Student: The target is a DUF4288 domain-containing protein from Blastopirellula: MSDPSTYFLMVELKPTADSAFNPEEVSGIFTHCFAPTGDFYEAVKMCEAAVAEQKLELVNIEWCILFDTFDWTPEDQAVHSKLRQKSIRTGEVCFGDMITWGDEDEEE

The starting binder is a nanobody: EVQLVESGGGLVQPGRSLTLSCAASGFTVEDYFMGWYRQAPGKQRELVAAIFLRGISYADSVKGRFTISRDNAKNSIYLQMNSLRPEDTALYYCAREGKRGPDEFYVWGQGTQVTVSS

Predicted structure:
């Protein structure tokens, strides 16, 4: 049984004052996400809505690829497996780890 | 040809430090998501630290102890591991993620073993 189609995205986000991130400390975010649809425009709209629900702004989409068109090795597919399956199971956009920066590096 | 070569692993006592290095060729590390991953026996491979453009992320289990850095002049990334614990024992991999055309989405190094034991 094949999995439903999903889009795999890397996005750049910016916090708003209402988000979980303090805009004084976090200037920007990159994160992976999956959108559980096989339609490109639906994937982008779902991502925009999910970002807004988190009180974040979508600044840029670094990539947006139909996951199933790649010939993934088992090792590479395993990297995405938990996040992708969560998105399929819930029917929602799911975000990965947040890769952040601020005016002062957060390398403490 | 695209390659990643890790080095710096070894056997160390708990509480000690190690620095892992990953030298890249065939692409510019500054342009890609780069990560350190680790896999302990019987466990799944997990992301330890990542750097993409200006952003950095750490797994909760290593935050405050490990530091990822990038040296663009040497086309390399590093993982400084302080206050090592037995549970940090694993094979550590450097990886590039992302595409520049239709080529492989992930590129992995061979891995370097870190063993933390008395």
């Amino acid at each position: 049984m094949s999995d439903p189609s999903t889009y795999f995205l890397m996005v750049e986000l910016k916090p708003t004052a209402d988000s979980a991130f303090n805009p004084e400390e976090v200037s920007g975010i990159f994160t992976h996400c999956f959108a559980p649809t096989g339609d490109f425009y639906e994937a982008v709209k779902m991502c925009e809505a999910a970002v807004a629900e988190q009180k974040l702004e979508l600044v840029n989409i670094e990539w947006c690829i139909l996951f199933d068109t790649f010939d993934w090795t088992p090792e590479d597919q395993a990297v995405h497996s938990k996040l992708r399956q969560k998105s399929i199971r819930t029917g929602e956009v799911c975000f990965g780890d947040m890769i952040t920066w601020g005016d002062e590096d957060e390398e403490e | 040809e695209v390659q990643l070569v890790e080095s710096g692993g070894g056997l160390v006592q708990p509480g000690r430090s190690l620095t892992l290095s990953c030298a890249a060729s065939g692409f510019t590390v500054e342009d890609y998501f780069m990560g350190w991953y680790r896999q302990a026996p019987g466990k799944q491979r997990e992301l330890v630290a990542a750097i993409f453009l200006r952003g950095i992320s750490y797994a909760d289990s290593v935050k405050g102890r490990f530091t990822i850095s990038r040296d663009n002049a040497k086309n390399s990334i590093y993982l400084q591991m302080n206050s090592l614990r037995p549970e940090d024992t694993a094979l550590y991999y450097c990886a590039r993620e992302g595409k520049r055309g239709p080529d492989e989405f992930y590129v992995w190094g061979q891995g370097t073993q870190v063993t933390v034991s008395s």

How does it sit on the target?

Tutor: Everything said here about structures and binding is computed, not measured. Numbering runs sequentially along each chain, without an antibody scheme, and residues are the binder's unless marked as the target's.

CDR1 and CDR2 cover the target's strands: Phe33 meets target His32 and Ile99, and Phe52 meets target Met10 and Phe30. In CDR3, Glu97 hydrogen-bonds to target His32, and Phe105 sits in a largely aromatic pocket. Tyr106 and framework residues Arg45 and Trp108 lie along the target's stretch from Glu75 to His80. This design is our template until a mutant outranks it.

Student: What does R54V/G98F do? Arg54 in CDR2 rests on target Trp101, and Gly98 in CDR3 grazes target Trp63.

Tutor: The modelled interface deteriorates sharply, with no reliable placement of the binder. Valine may be too short, or phenylalanine too bulky for a glycine's space; their effects cannot be separated.

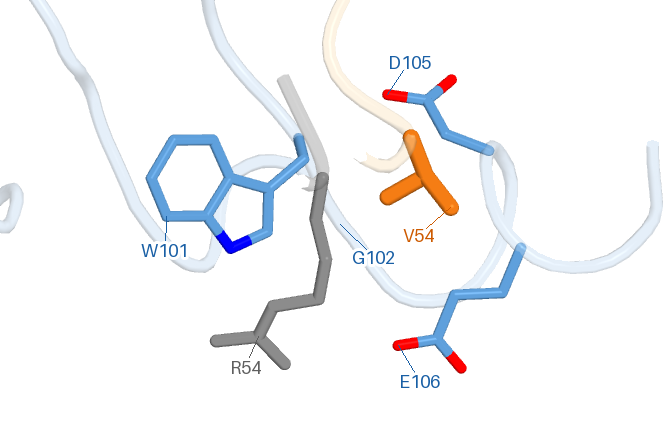
R54V near target Trp101 and Glu106, with the old side chain gray, the new one orange and target residues blue. Only one of the repeated predictions is pictured each time, with dashes for its possible hydrogen bonds; the text goes by what most predictions agree on, which may be fewer bonds.

Student: And E97L/K99L in CDR3? Glu97 bonds to target His32, while Lys99 brushes target Trp63 and Phe70.

Tutor: It ranks far lower than the template, and its position is uncertain. Leucine cannot make glutamate's hydrogen bond, which may be part of the cost.

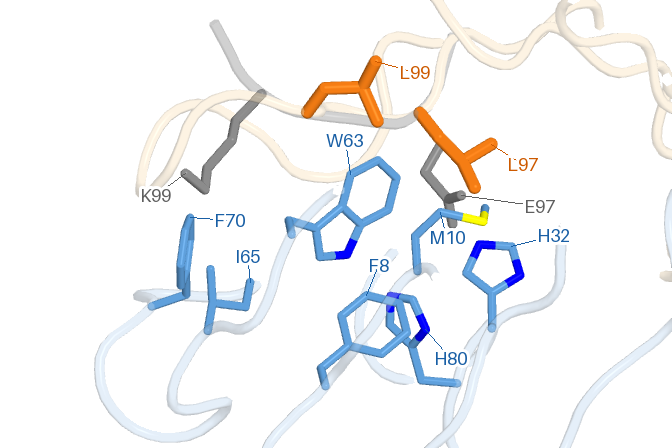
E97L/K99L laid onto the template's pose, near target His32, Trp63 and Phe70.

Student: What about L53R/R54Y/G98D? Leu53 touches target Phe30, Arg54 target Trp101, and Gly98, faintly, target Trp63.

Tutor: This is predicted to be strongly deleterious. No dependable pose emerges to explain why, though crowding a charged aspartate against the target's tryptophan could contribute.

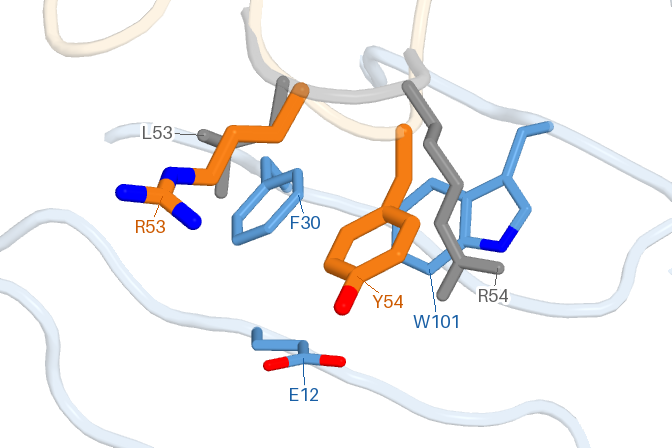
L53R/R54Y overlaid on the template's pose, with target Glu12, Phe30 and Trp101.

Student: R54N/S57R/E97A changes residues that contact target Trp101, Ile99 and His32, respectively. How does it fare?

Tutor: It scores far below the template and finds no clear binding position. Shortening residues 54 and 97 plausibly removes contacts, while arginine may not fit where serine does.

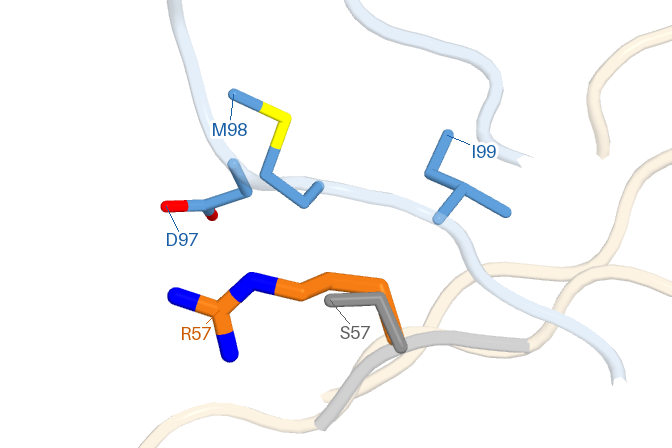
S57R on the template's pose, beside target Asp97, Met98 and Ile99.

Student: Take G55M/I56T/F105M. Gly55 skims target residues 99 to 101, Ile56 makes a backbone hydrogen bond with target Thr100, and Phe105 nestles among target Phe8, Trp63, Ile65, Phe70 and Trp72.

Tutor: The modelled interaction gets much weaker, leaving the pose unresolved. Flexible methionine may replace a flat ring poorly in that pocket, although the CDR2 substitutions could also be responsible.

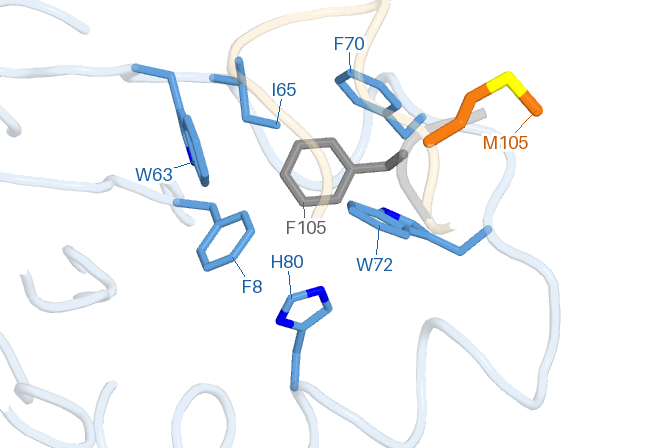
F105M superimposed on the template's pose, among target Phe8, Trp63, Phe70 and Trp72.

Student: What happens with K99L/F105P? Lys99 lies at the edge of target Trp63 and Phe70, and Phe105 occupies the pocket.

Tutor: The mutant ranks far lower, without a trustworthy pose. Proline lacks the aromatic ring and constrains the backbone, so it is the likelier cause, but it is not tested alone.

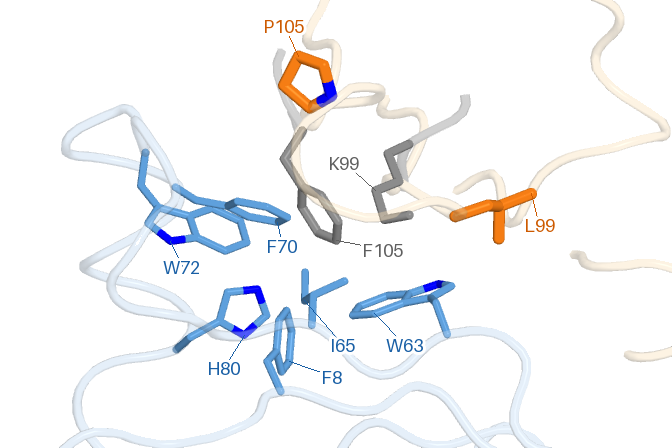
K99L/F105P with target Phe8, Trp63, Phe70 and Trp72.

Student: And P102G/D103R? Neither of these CDR3 residues has a consistent contact with the target.

Tutor: The modelled interface improves, and this mutant becomes the template. Gly102 lightly touches target Phe70, while Arg103 lies against target Asp71, forming a salt bridge and a backbone hydrogen bond. Glycine's flexibility may let the loop settle against the target, though either substitution could supply the gain.

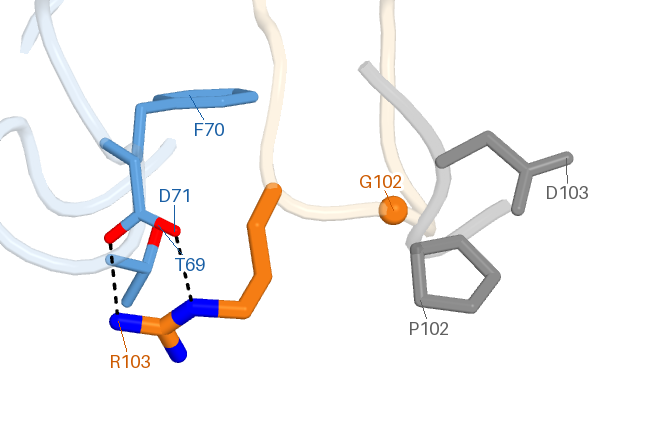
P102G/D103R near target Thr69, Phe70 and Asp71, with the old binder laid onto the new pose.

Student: How about L53K/I56K/R103D? Leu53 leans on target Phe30, Ile56 pairs with the backbone of target Thr100, and Arg103 has that salt bridge.

Tutor: It scores above the template and replaces it, so Lys53, Lys56 and Gly102 go forward, with aspartate restored at 103. Lys53 still touches target Phe30 and adds a salt bridge to target Glu62, while Lys56 makes only glancing contacts. Asp103 meets target Phe70 and keeps the backbone bond to target Asp71. New backbone bonds join Gly102 to target Thr69 and Phe105 to target Asp71. The lysines plausibly suit this acidic target, and the salt bridge at 103 appears dispensable.

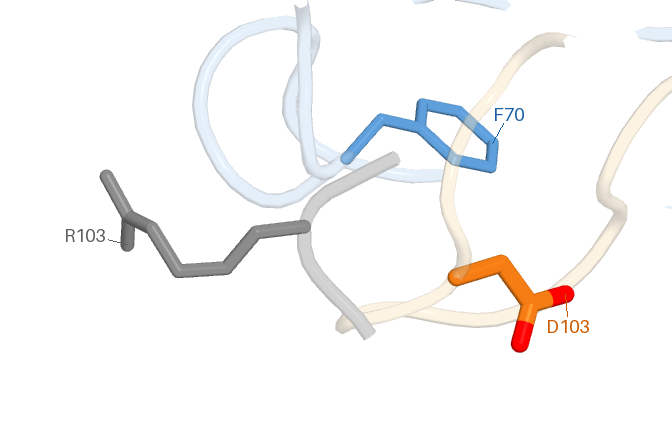
R103D beside target Phe70, with the old binder laid onto the new pose.

Student: Arg54 now lies against target Trp101 and forms a salt bridge with target Glu106. What does R54G do?

Tutor: It is predicted to be deleterious. Gly54 scarcely reaches target Trp101 and Asp105. Since this substitution stands alone, it suggests that the side chain at 54 supplies useful contact.

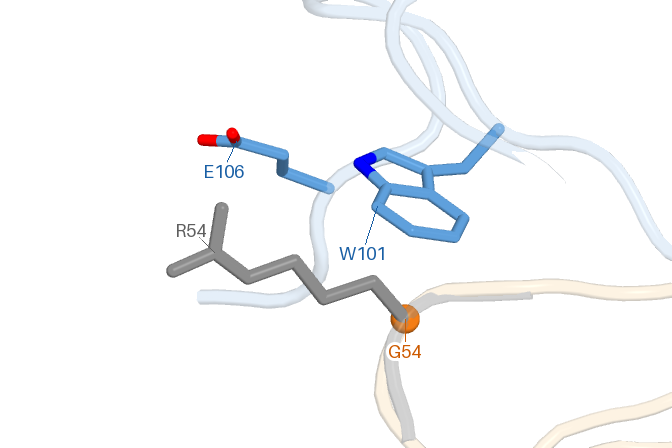
R54G with target Trp101 and Glu106.

Student: And R54V/E97R, changing that same arginine and the glutamate bonded to target His32?

Tutor: The modelled interaction weakens greatly, and the binder has no settled placement. Valine shortens residue 54, while arginine reverses the charge and adds bulk at 97; either could be costly.

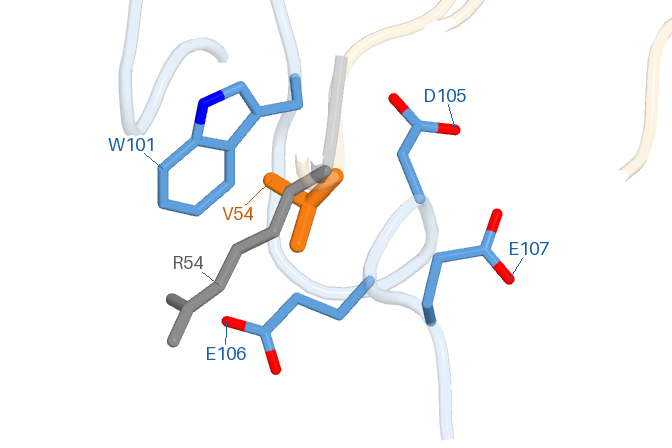
R54V laid onto the template's pose, near target Trp101, Asp105 and Glu106.

Student: What of G55A/K99L/F105P? Gly55 grazes target Phe30, Ile99 and Trp101, Lys99 now rests on target Trp63, and Phe105 fills the pocket.

Tutor: It falls far below the template. Ala55 makes fuller contact with those neighbours and Leu99 stays on target Trp63, but Pro105 only brushes target Asp76. CDR3 loses its backbone bonds to target Thr69 and Asp71. Proline, with neither an aromatic ring nor a backbone NH, is the probable cause.

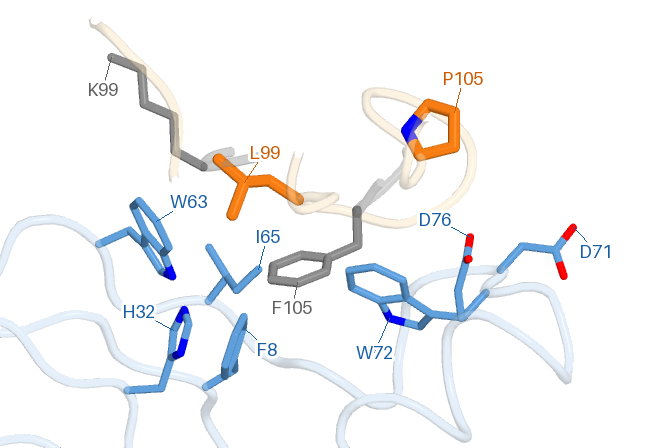
K99L/F105P with target Trp63, Asp71, Trp72 and Asp76.

Student: Tyr106 in CDR3 touches target Asp76 and hydrogen-bonds to target His80. How does Y106L compare?

Tutor: It ranks lower. Leu106 contacts target Trp72, Asp76 and Val79, but the hydrogen bond is gone, as are the backbone bonds from Gly102 and Asp103. Extra hydrophobic contact apparently fails to replace these polar links.

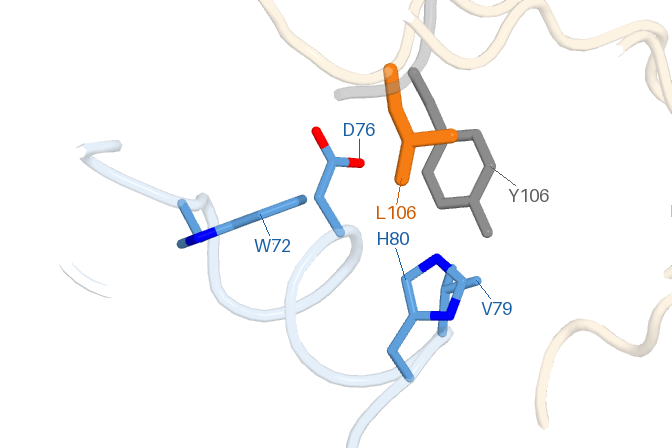
Y106L among target Trp72, Asp76, Val79 and His80.

Student: What about R54T/S57G in CDR2? Arg54 engages target Trp101 and Glu106, and Ser57 sits against target Ile99.

Tutor: The modelled interface deteriorates markedly. Thr54 and Gly57 keep only faint contacts, the binder shifts, and Gly102 and Asp103 lose their backbone bonds. Trimming CDR2 may therefore unsettle CDR3 too.

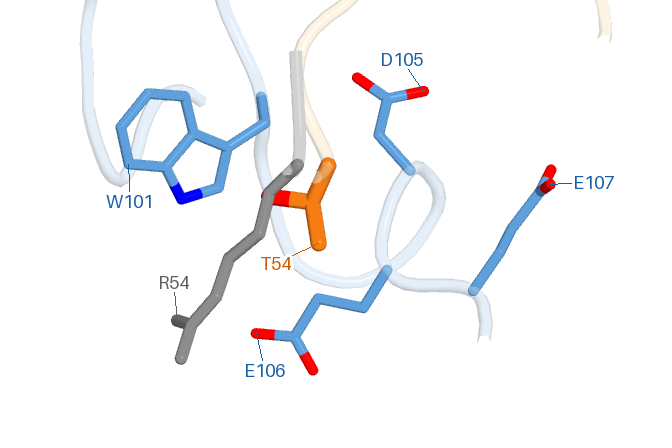
R54T near target Trp101, Asp105 and Glu106.

Student: And R54M alone, replacing the arginine beside target Trp101 and Glu106?

Tutor: That is predicted to be neutral, and the template stays. Met54 lies against target Glu106 without a salt bridge. Set beside the glycine result, this suggests that length matters more here than charge pairing.

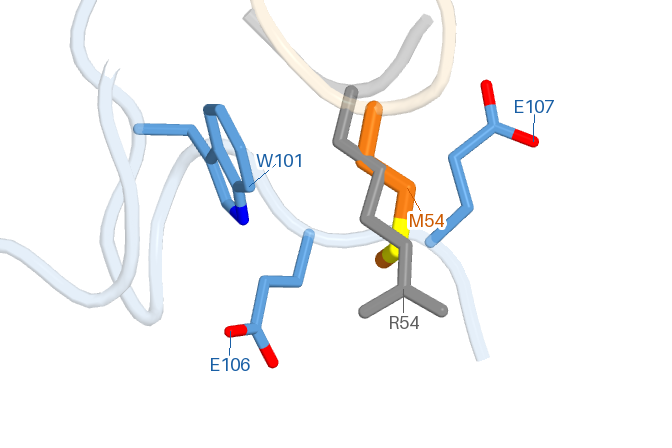
R54M with target Trp101, Glu106 and Glu107.

Student: Consider K99L/R100L/F105P. Lys99 contacts target Trp63, Arg100 skims target Phe70, and Phe105 is in the pocket.

Tutor: This mutant ranks far lower. Leu99 retains target Trp63 and Leu100 reaches target Ile65, but Pro105 has no lasting contact, and the backbone bonds to target Thr69 and Asp71 disappear. The leucines seem unable to compensate for a vacated pocket.

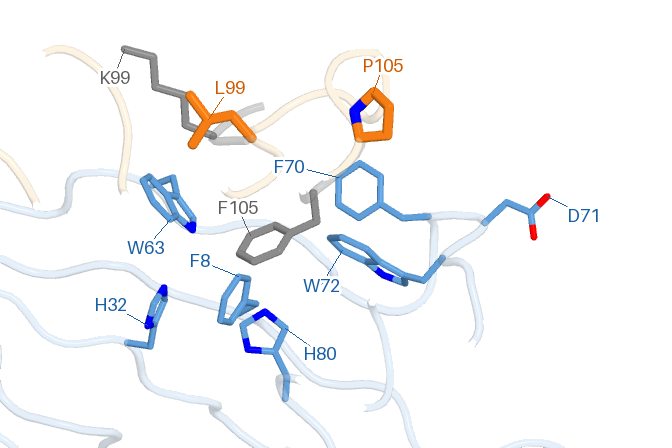
K99L/F105P near target Trp63, Phe70, Asp71 and Trp72.

Student: What does F52L/R54D do? Phe52 covers target Met10, Phe30 and Glu62, and Arg54 pairs with target Glu106.

Tutor: It makes the modelled interaction much weaker, with no convincing pose. Leucine offers less flat surface, and the target's acidic tail may repel aspartate, though their shares are unknown.

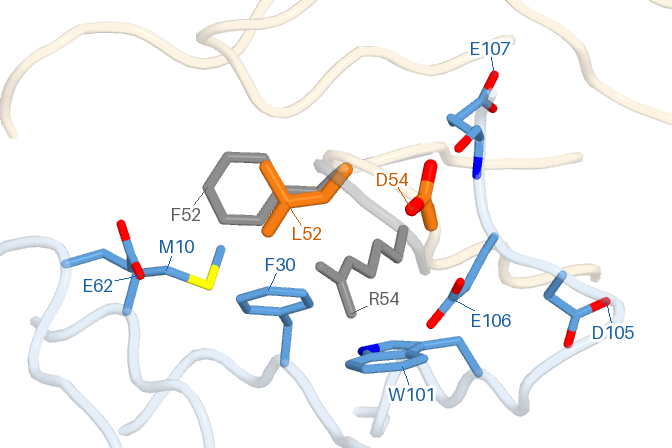
F52L/R54D on the template's pose, with target Met10, Phe30, Trp101 and Glu106.

Student: And K53R/K99L/F105L? Lys53 meets target Phe30 and Glu62, Lys99 target Trp63, and Phe105 target Phe8, Trp63, Phe70, Trp72 and His80.

Tutor: It scores below the template. Arg53 and Leu99 preserve their predecessors' contacts, salt bridge included, but Leu105 reaches only target Phe70 and Trp72, and CDR3's backbone bonds are lost. Leucine probably fills the pocket only partly.

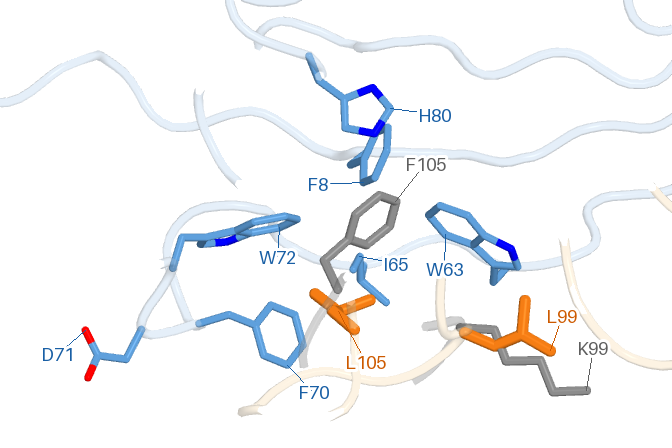
K99L/F105L among target Phe8, Trp63, Phe70 and Trp72.

Student: How does F33L/F105Y fare? Phe33 now touches target Met10 and Ile99, and Phe105 holds the pocket while bonding to the backbone of target Asp71.

Tutor: The pair is predicted to be strongly deleterious. Leu33 loses target Met10. Tyr105 keeps most pocket contacts, but loses target Trp63 and the backbone bond. Its hydroxyl may fit poorly, or the missing ring at 33 may matter more.

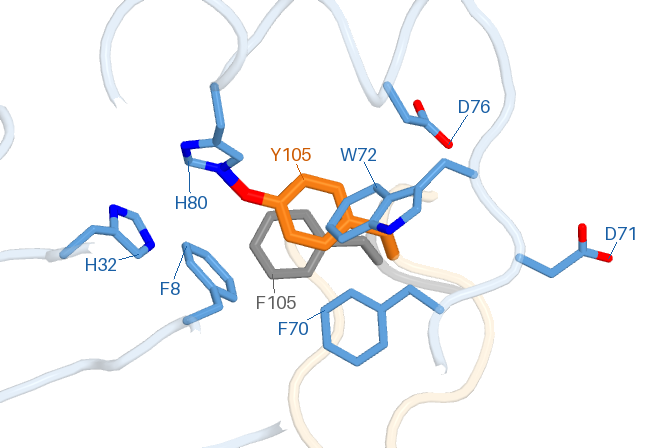
F105Y with target Phe8, Phe70, Trp72 and His80.

Student: What about R54K, again at the arginine touching target Trp101 and Glu106?

Tutor: It ranks higher and becomes the template. Lys54 rests on target Trp101 without the salt bridge. Lys56 gains a backbone bond to target Thr100, Phe52 reaches target Trp63, and Glu97 reaches target Phe8, while some CDR3 contacts lapse, including that of Phe105 with target Trp63. Lysine's slimmer tip may let CDR2 seat better, though the contacts do not settle the reason.

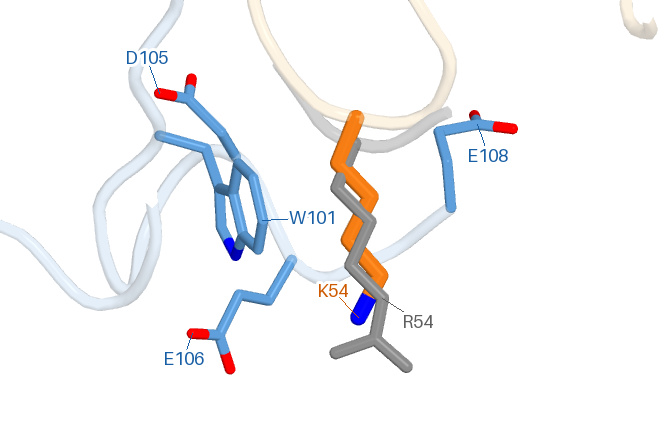
R54K near target Trp101, Asp105, Glu106 and Glu108.

Student: Which design is best overall?

Tutor: The one carrying L53K/R54K/I56K/P102G, which ranks far above the start and has a confidently predicted interface: EVQLVESGGGLVQPGRSLTLSCAASGFTVEDYFMGWYRQAPGKQRELVAAIFKKGKSYADSVKGRFTISRDNAKNSIYLQMNSLRPEDTALYYCAREGKRGGDEFYVWGQGTQVTVSS

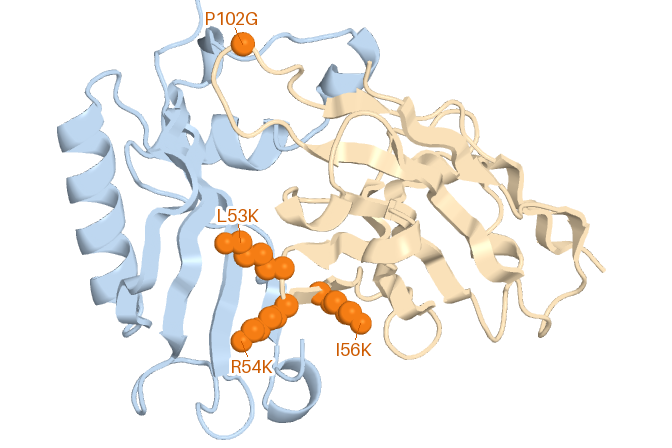
The whole final complex, with the target pale blue, the binder pale orange and side chains that differ from the start as orange spheres.

Student: So what does this target want from a binder?

Tutor: The predictions favor aromatic rings on its hydrophobic surfaces: Phe105 in the pocket around target Phe8, Phe70 and Trp72, and Phe33 and Phe52 over its strands, though the evidence for each comes from combined substitutions. Around these, they favor Glu97 and Tyr106 bonding to the target's histidines, and a CDR3 with glycine at 102 whose backbone pairs with target Thr69 and Asp71. In CDR2, they favor lysines at 53 and 56, with Lys53 reaching target Glu62, and a long side chain at 54, where lysine is the best tried.

They argue against short or acidic residues at 54, leucine at 106, and combinations that replace Glu97 or any of those phenylalanines, notably with proline at 105.